A tyrosine on a helix of this bacterial PilZ domain-containing protein lay in the middle of the site, with aspartates on one side and a tryptophan and a loop methionine nearby. The binder was a three-helix minibinder of 71 residues. Every structure and binding effect described here, however plausible, was computed rather than measured.

Target: MVSERRKFMRFDVSLEVAVKASENAGDYFRGVTMNFSRSGLCFESPPVTFALKAPMELELKLPDNDTFIPVSGNIAWKEQFEDKCLIGLEFTEINKEAKIQILDYAYDRWVEKNRNLKSV

Starting binder: QIKLEDVKLADYSEDQVELAIRIVGYLRGKSTKRRYLRIYRKNGGKLPSEAQAIVRRALYPFLLHEEAKAQ

In silico complex, binder last:
Amino acid sequence: MVSERRKFMRFDVSLEVAVKASENAGDYFRGVTMNFSRSGLCFESPPVTFALKAPMELELKLPDNDTFIPVSGNIAWKEQFEDKCLIGLEFTEINKEAKIQILDYAYDRWVEKNRNLKSV
Amino acid sequence: QIKLEDVKLADYSEDQVELAIRIVGYLRGKSTKRRYLRIYRKNGGKLPSEAQAIVRRALYPFLLHEEAKAQ
């Protein structure tokens, strides 16, 4: 039986996203994360077609910080809707210190939302 | 159901232990949180015995909550 104790958690956090598609795109798309984990993230974008399994480069921004964090990853899945696209990304490159900074923000948001667990 | 005496921090993810340390900080103060985070991150995910006991108690209700959600 595989223990669920070792899974990476996904945190419901909304970070600003600026997406650079392939080098031939030239334009940036803006989006927002739906969740973030140690291994990847899910973000919402305008309804733009992304190739499945394609590499992707994007920049993340924490709410309190004007610095954008570059992230590279592979599209693991996507879901297209009339007015938006949801994209699941698995990281291939993200600065370790920046990832911890994002996780610290996500951990704090999680604890704030689950305050009933603080009384034990 | 998971029992507190069976909770070993080494069996849980970094995310789960980090959250438990933050809960400890809420209960015991920010200085305890900062100290435990520093030790935990610096020692490859290990804590001294007294800190382990405190963090295990904070982790346990989170684990029960997650177990209930999986039902």

The binder began with its first helix against target Tyr107 and its third against Trp110 and Leu117. Each variant was built on, and compared with, the incumbent, meaning the best design up to that point.

## A10M + Y12L

Binder loop residues Ala10 and Tyr12 only grazed target Arg6 and Arg5, respectively. The variant ranked far worse and gave no reliable pose. Such faint contacts did not explain the loss, and neither substitution could be blamed individually.

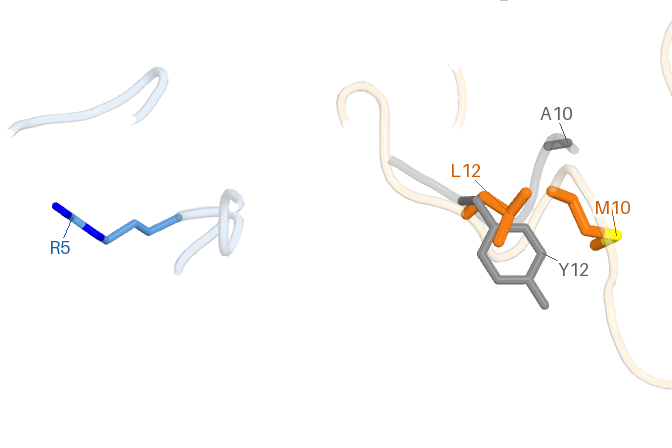
A10M + Y12L near target Arg5, with old side chains in gray, new ones in orange and target residues in blue. Only one of the repeated predictions is pictured each time, with dashes for its possible hydrogen bonds; some don't hold up in repeat predictions, and the text doesn't count them.

## I23L + F62S

Ile23, in the binder's first helix, brushed target Leu117 and Lys118, while Phe62, in the third, rested against Met9, Trp110 and Leu117. The pair was predicted to impair binding severely, and the complex could not be modelled with confidence. Replacing a large ring with a small hydroxyl probably left that hydrophobic patch uncovered, although I23L may have contributed.

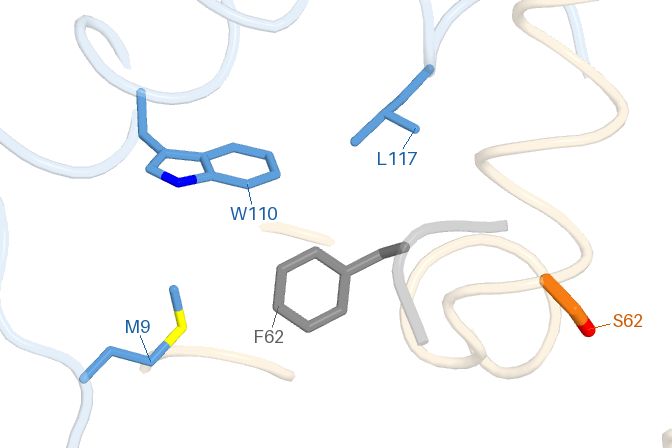
F62S laid onto the incumbent's pose, with target Met9, Trp110 and Leu117.

## D15H

Asp15, in the binder's first helix, formed a salt bridge with target Arg38, hydrogen-bonded to Tyr107 and the Met9 backbone, and lay against Met9, Phe11 and Tyr107. Histidine was far inferior by the score, with no dependable pose. A bulkier, mostly neutral ring presumably could not replace a compact carboxylate serving three polar partners.

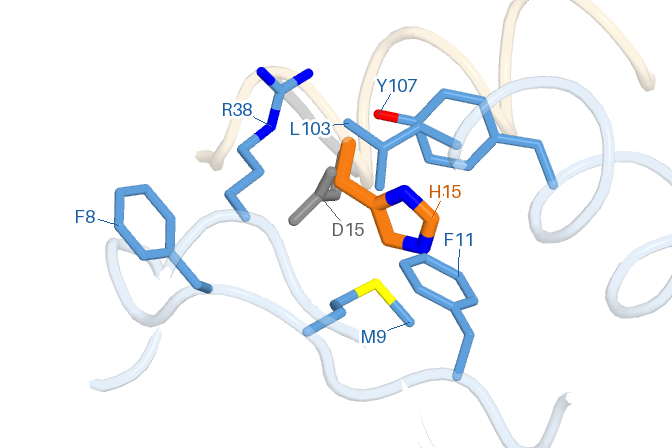
D15H laid onto the incumbent's pose, with target Met9, Phe11, Arg38 and Tyr107.

## A10G

Binder Ala10, with its faint touch on target Arg6, was now changed alone. The variant ranked much worse, and its placement was uncertain. The contacts offered little explanation, but glycine may have loosened the loop leading into the first helix.

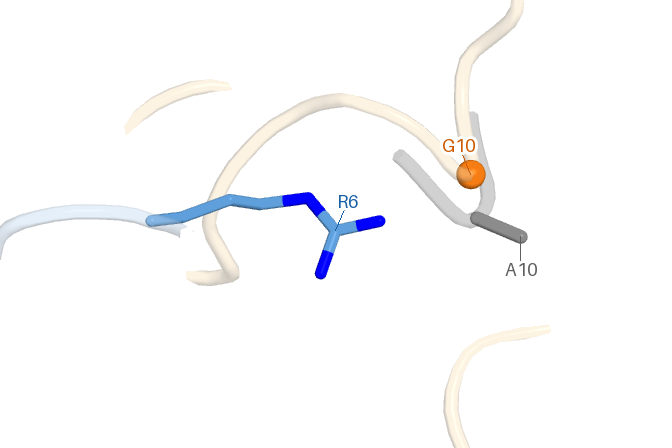
A10G beside target Arg6.

## D11Q + R22Y

Binder loop residue Asp11 skimmed target Arg5 and Arg6. Arg22, in the first helix, made salt bridges with target Asp104 and Asp108 and leaned on Tyr107 and Val111. Together the substitutions were predicted to improve binding greatly, and this variant became the incumbent.

Gln11 had no lasting target contact, whereas Tyr22 hydrogen-bonded to Asp104 and sat against Asp104, Tyr107 and Asp108. Binder Gln16 reached target Met9, and Glu18 paired with Arg38 and no longer crowded Asp104. Asp15 exchanged its Phe11 contact for Phe8 and lost its hydrogen bond to Tyr107. A ring may have suited this surface better than a flexible arginine, even at the cost of two salt bridges, but the gain could not be assigned to either substitution alone.

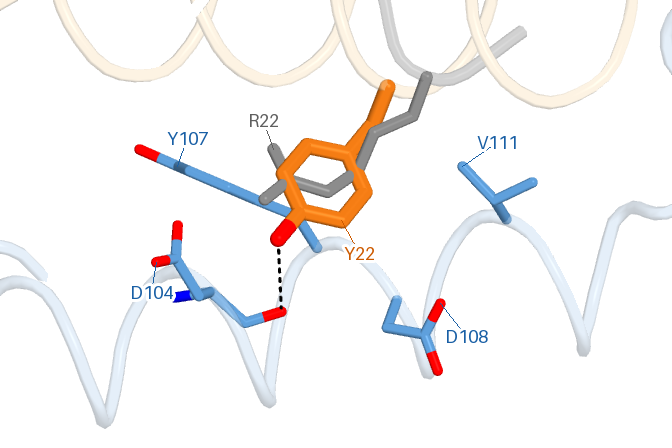
R22Y with target Asp104, Tyr107, Asp108 and Val111.

## Y22H

The binder's Tyr22, with its hydrogen bond to target Asp104 and its contacts on Tyr107 and Asp108, was exchanged for a smaller ring. Histidine ranked better, so the incumbent now carried D11Q + R22H relative to the start.

His22 lay against Asp104 and Tyr107 without that hydrogen bond. Binder Asp15 regained its bond to Tyr107, and Lys33, in the second helix, formed a salt bridge with target Asp108. Meanwhile Glu18 returned close to Asp104, and the Asp15 contact with target Phe8 and the Leu19 contact with target Met9 disappeared. The smaller ring perhaps let neighboring polar groups settle more favorably while still covering Tyr107.

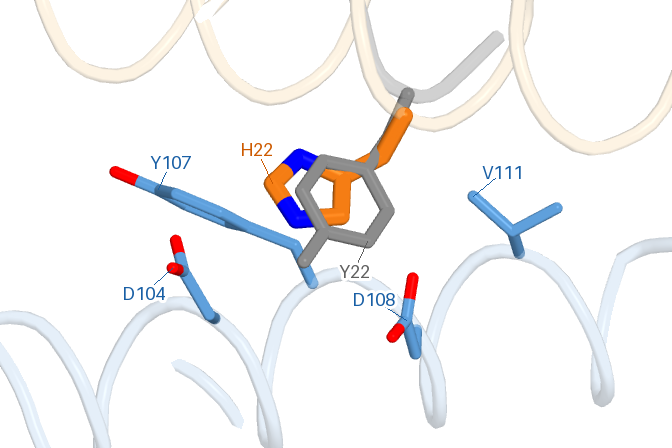
Y22H with target Asp104, Tyr107, Asp108 and Val111.

## E14D + L64D

In the incumbent, first-helix Glu14 only just reached target Arg38, and third-helix Leu64 had no persistent target contact. This variant was markedly inferior by the score. Asp14 still grazed Arg38 and Asp64 made no stable contact, but the binder shifted and its Phe62 lost target Met9. Aspartate is a poor helix former, so either substitution could have unsettled the scaffold.

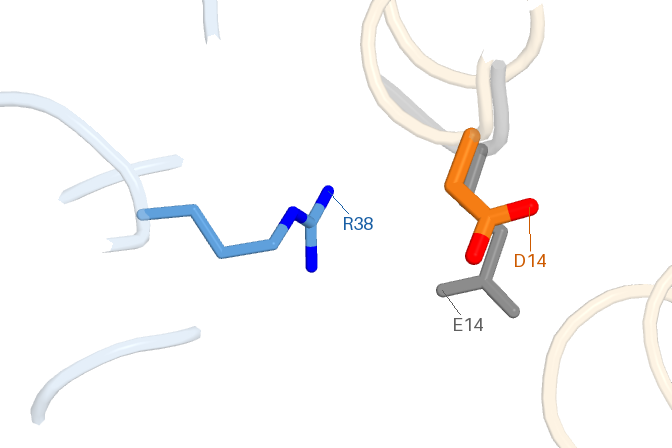
E14D beside target Arg38.

## E18D

Glu18, in the binder's first helix, rested on target Tyr107, close to the like charge of Asp104. Shortening it was predicted to impair binding heavily, and no convincing pose emerged. Aspartate kept the charge while offering less carbon to lay against the tyrosine and less support for the helix, either of which might have mattered.

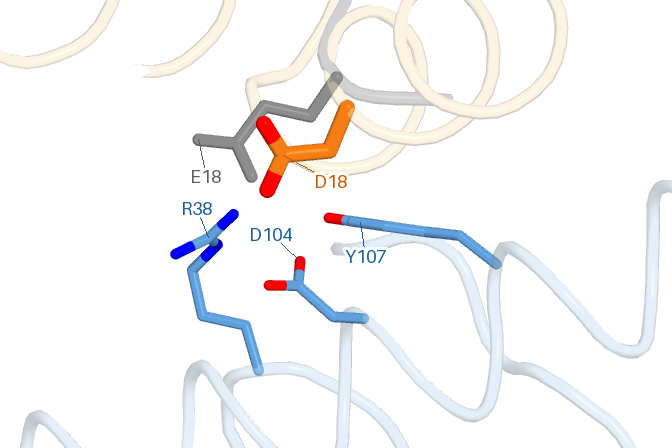
E18D laid onto the incumbent's pose, with target Arg38, Asp104 and Tyr107.

## E14T

Here binder Glu14, marginally in touch with target Arg38, was replaced on its own. Threonine ranked far worse. It made no consistent target contact, and the pose shifted, bringing binder Leu19 onto target Phe11. Both replacements at position 14 were shorter and less suited to a helix, so reach or local structure may have counted for more than the faint contact suggested.

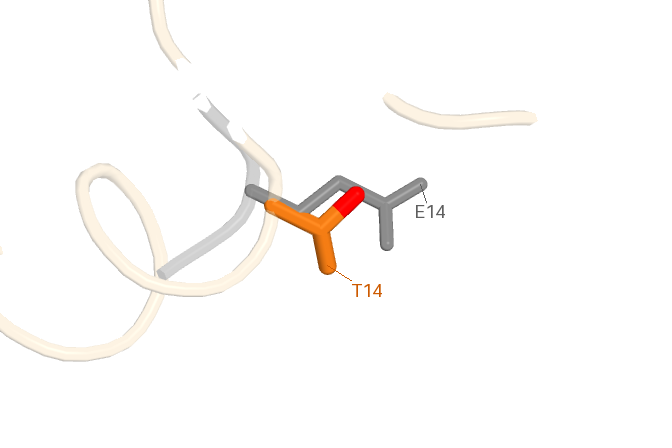
E14T with the old binder laid onto the new pose and no target residue near enough to draw.

## Y26D

Tyr26, farther along the binder's first helix, lay against target Val111 and Arg115. By the score, aspartate was greatly inferior. The binder adopted a different pose, in which Asp26 touched target Met9 and Phe11 and hydrogen-bonded to the Met9 backbone. The ring had probably helped hold the helix in register, so these new contacts reflected a displaced binder.

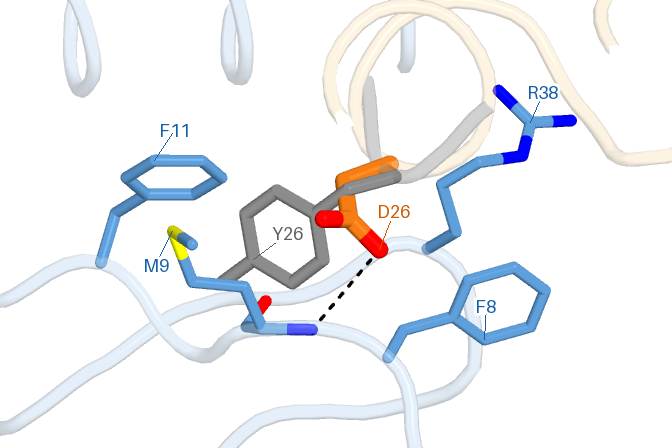
Y26D with the old binder laid onto the new pose, showing target Phe8, Met9, Phe11 and Arg38.

## E18L + L19M

Binder Glu18 sat on target Tyr107 near Asp104, and its neighbor Leu19 contacted Tyr107 and Trp110. The double substitution ranked much worse. Yet Leu18 retained Tyr107, Met19 kept both aromatic partners and added Phe11, and binder Tyr26 gained a hydrogen bond to the backbone of target Arg115. The contacts did not account for the result: removing an apparent repulsion and adding packing did not make a better design.

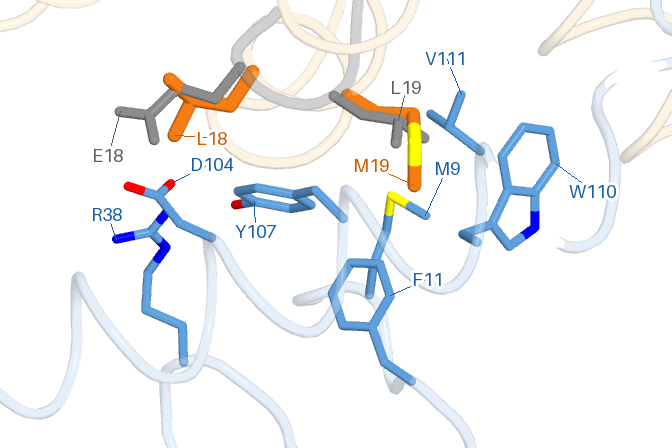
E18L + L19M with target Phe11, Asp104, Tyr107 and Trp110.

## P61H

Pro61, in the binder's third helix, contacted Leu117 and Val120 at the end of the target chain. Histidine ranked about level with the incumbent, which was retained. His61 held no regular target contact, while binder Leu19 picked up target Met9 and Glu18 moved away from Asp104. The proline's contacts were apparently dispensable, or were offset by these adjustments.

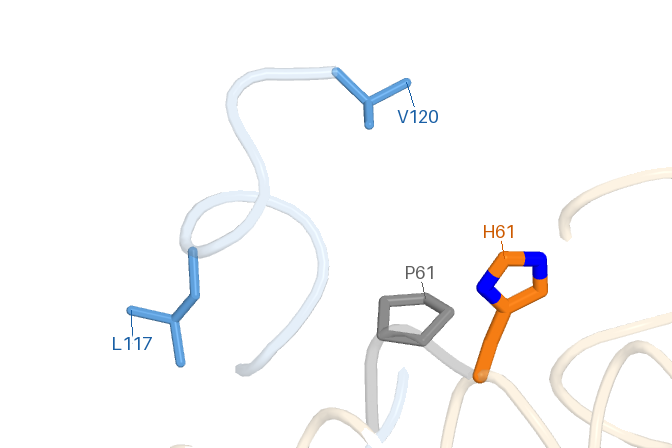
P61H with target Leu117 and Val120.

## Q16R + E18K

In the binder's first helix, Gln16 touched target Met9, and Glu18 lay on Tyr107 beside Asp104. The predicted effect was a large impairment of binding, with no trustworthy pose. Lysine might have complemented Asp104, but two new positive charges near target Arg38 could have been repelled. Their separate effects remained unknown.

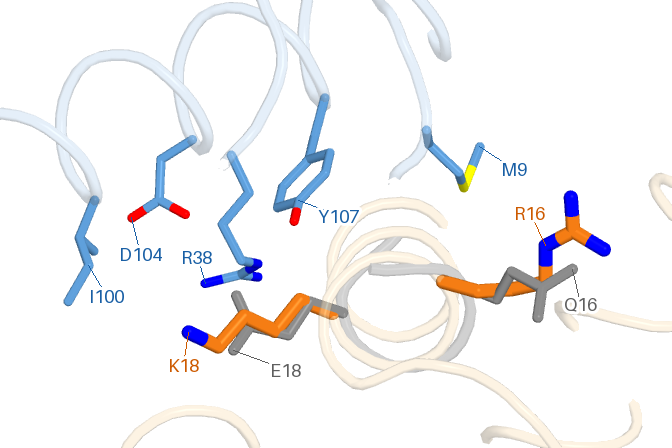
Q16R + E18K laid onto the incumbent's pose, with target Met9, Arg38, Asp104 and Tyr107.

## P61W

Binder Pro61, still against target Leu117 and Val120, was next replaced with tryptophan. The ranking was essentially unchanged, and proline stayed. Trp61 merely brushed Leu117. Binder Asp15, Leu19 and Ile23 gained contacts with target Phe8, Met9 and Trp110, respectively, while Asp15 lost its hydrogen bond to Tyr107 and Glu18 drew away from Asp104. Two tolerated rings suggested a permissive position at the rim.

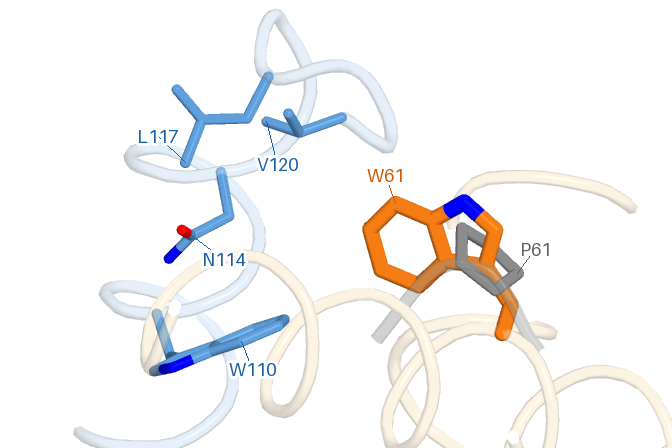
P61W with target Trp110, Asn114, Leu117 and Val120.

## L27I

Leu27, in the binder's first helix, had no sustained contact with the target. Its isomer proved far inferior by the score and could not be placed confidently. The interface gave no explanation, though branching closer to the backbone may have disturbed the helix or the binder's internal packing.

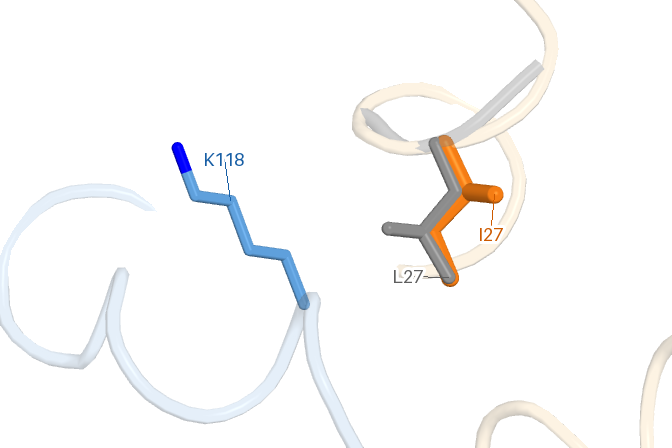
L27I laid onto the incumbent's pose, near target Lys118.

## F62V

In the incumbent, binder Phe62 covered target Met9 and Trp110. Valine was predicted to impair binding substantially. The pose shifted, and Val62 kept no stable hold on the target. Hydrophobicity alone was apparently insufficient; as the earlier serine variant had hinted, the ring's reach and shape probably mattered.

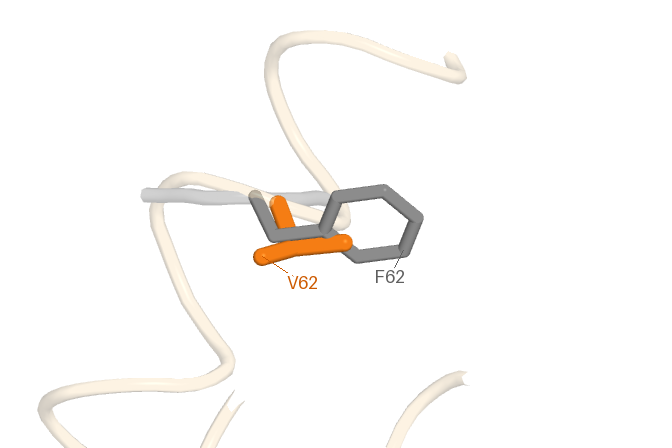
F62V with the old binder laid onto the new pose and no target residue near enough to draw.

## D15E + F62Y

Binder Asp15 paired with target Arg38 and hydrogen-bonded to Tyr107 and the Met9 backbone, while Phe62 rested on Met9 and Trp110. The variant ranked far below the incumbent and yielded no credible pose. An extra methylene could have misplaced the carboxylate, or an added hydroxyl could have fitted the hydrophobic patch poorly. The paired change could not distinguish these possibilities.

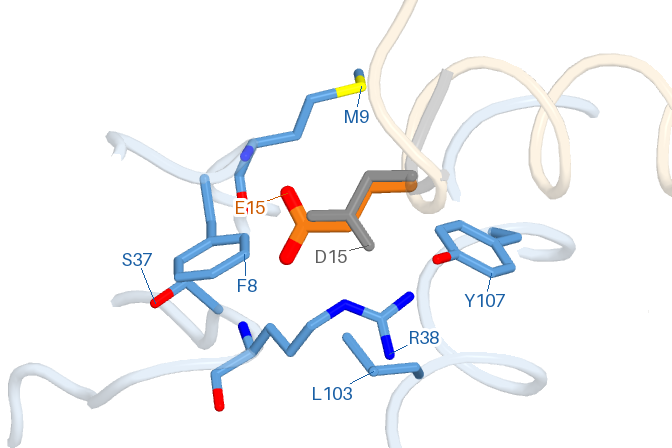
D15E laid onto the incumbent's pose, with target Met9, Arg38 and Tyr107.

## H65F

His65, in the binder's third helix, hydrogen-bonded to target Asn114. Phenylalanine ranked much worse, leaving the pose unresolved. Its ring lacks the nitrogens needed for that bond, a likely reason for the loss, though its greater bulk may also have interfered.

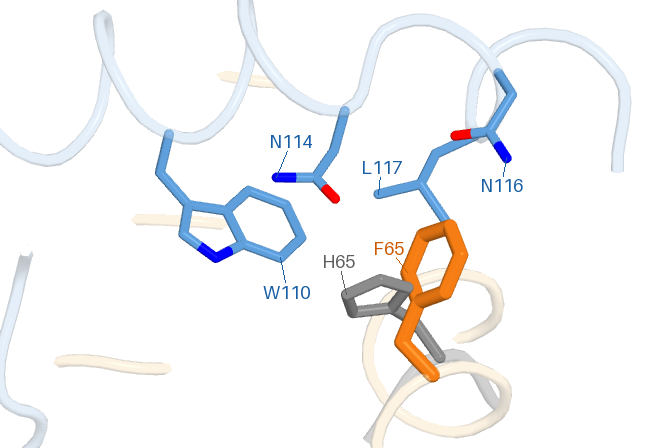
H65F laid onto the incumbent's pose, with target Trp110, Asn114 and Leu117.

## The resulting design

The best design overall was the Y22H variant, carrying D11Q + R22H. It ranked far better than the start and had a confidently predicted interface.

Final binder: QIKLEDVKLAQYSEDQVELAIHIVGYLRGKSTKRRYLRIYRKNGGKLPSEAQAIVRRALYPFLLHEEAKAQ

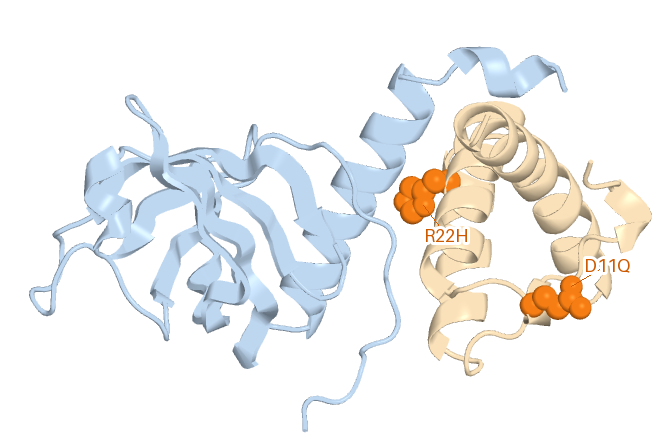
The final complex, with the target in pale blue, the binder in pale orange and side chains differing from the start as orange spheres.

The predictions favored a binder with aspartate at position 15 to engage target Arg38, Tyr107 and the Met9 backbone, and a compact histidine ring at 22 against Asp104 and Tyr107. They also favored Tyr26 on target Val111 and Arg115, Phe62 on Met9 and Trp110, and a hydrogen-bonding His65 facing Asn114. Binder Glu18 and Leu19 were best retained over target Tyr107. Binder Lys33 and Arg41 supplied salt bridges to target Asp108 and Asp104, although neither was varied.

Position 61 tolerated larger rings without benefit. The predictions argued against shrinking the aromatics at 26 and 62, shortening the glutamates at 14 and 18, and removing the polar groups at 15 and 65. They also discouraged treating binder Ala10 and Leu27 as free positions merely because they had little or no contact with the target.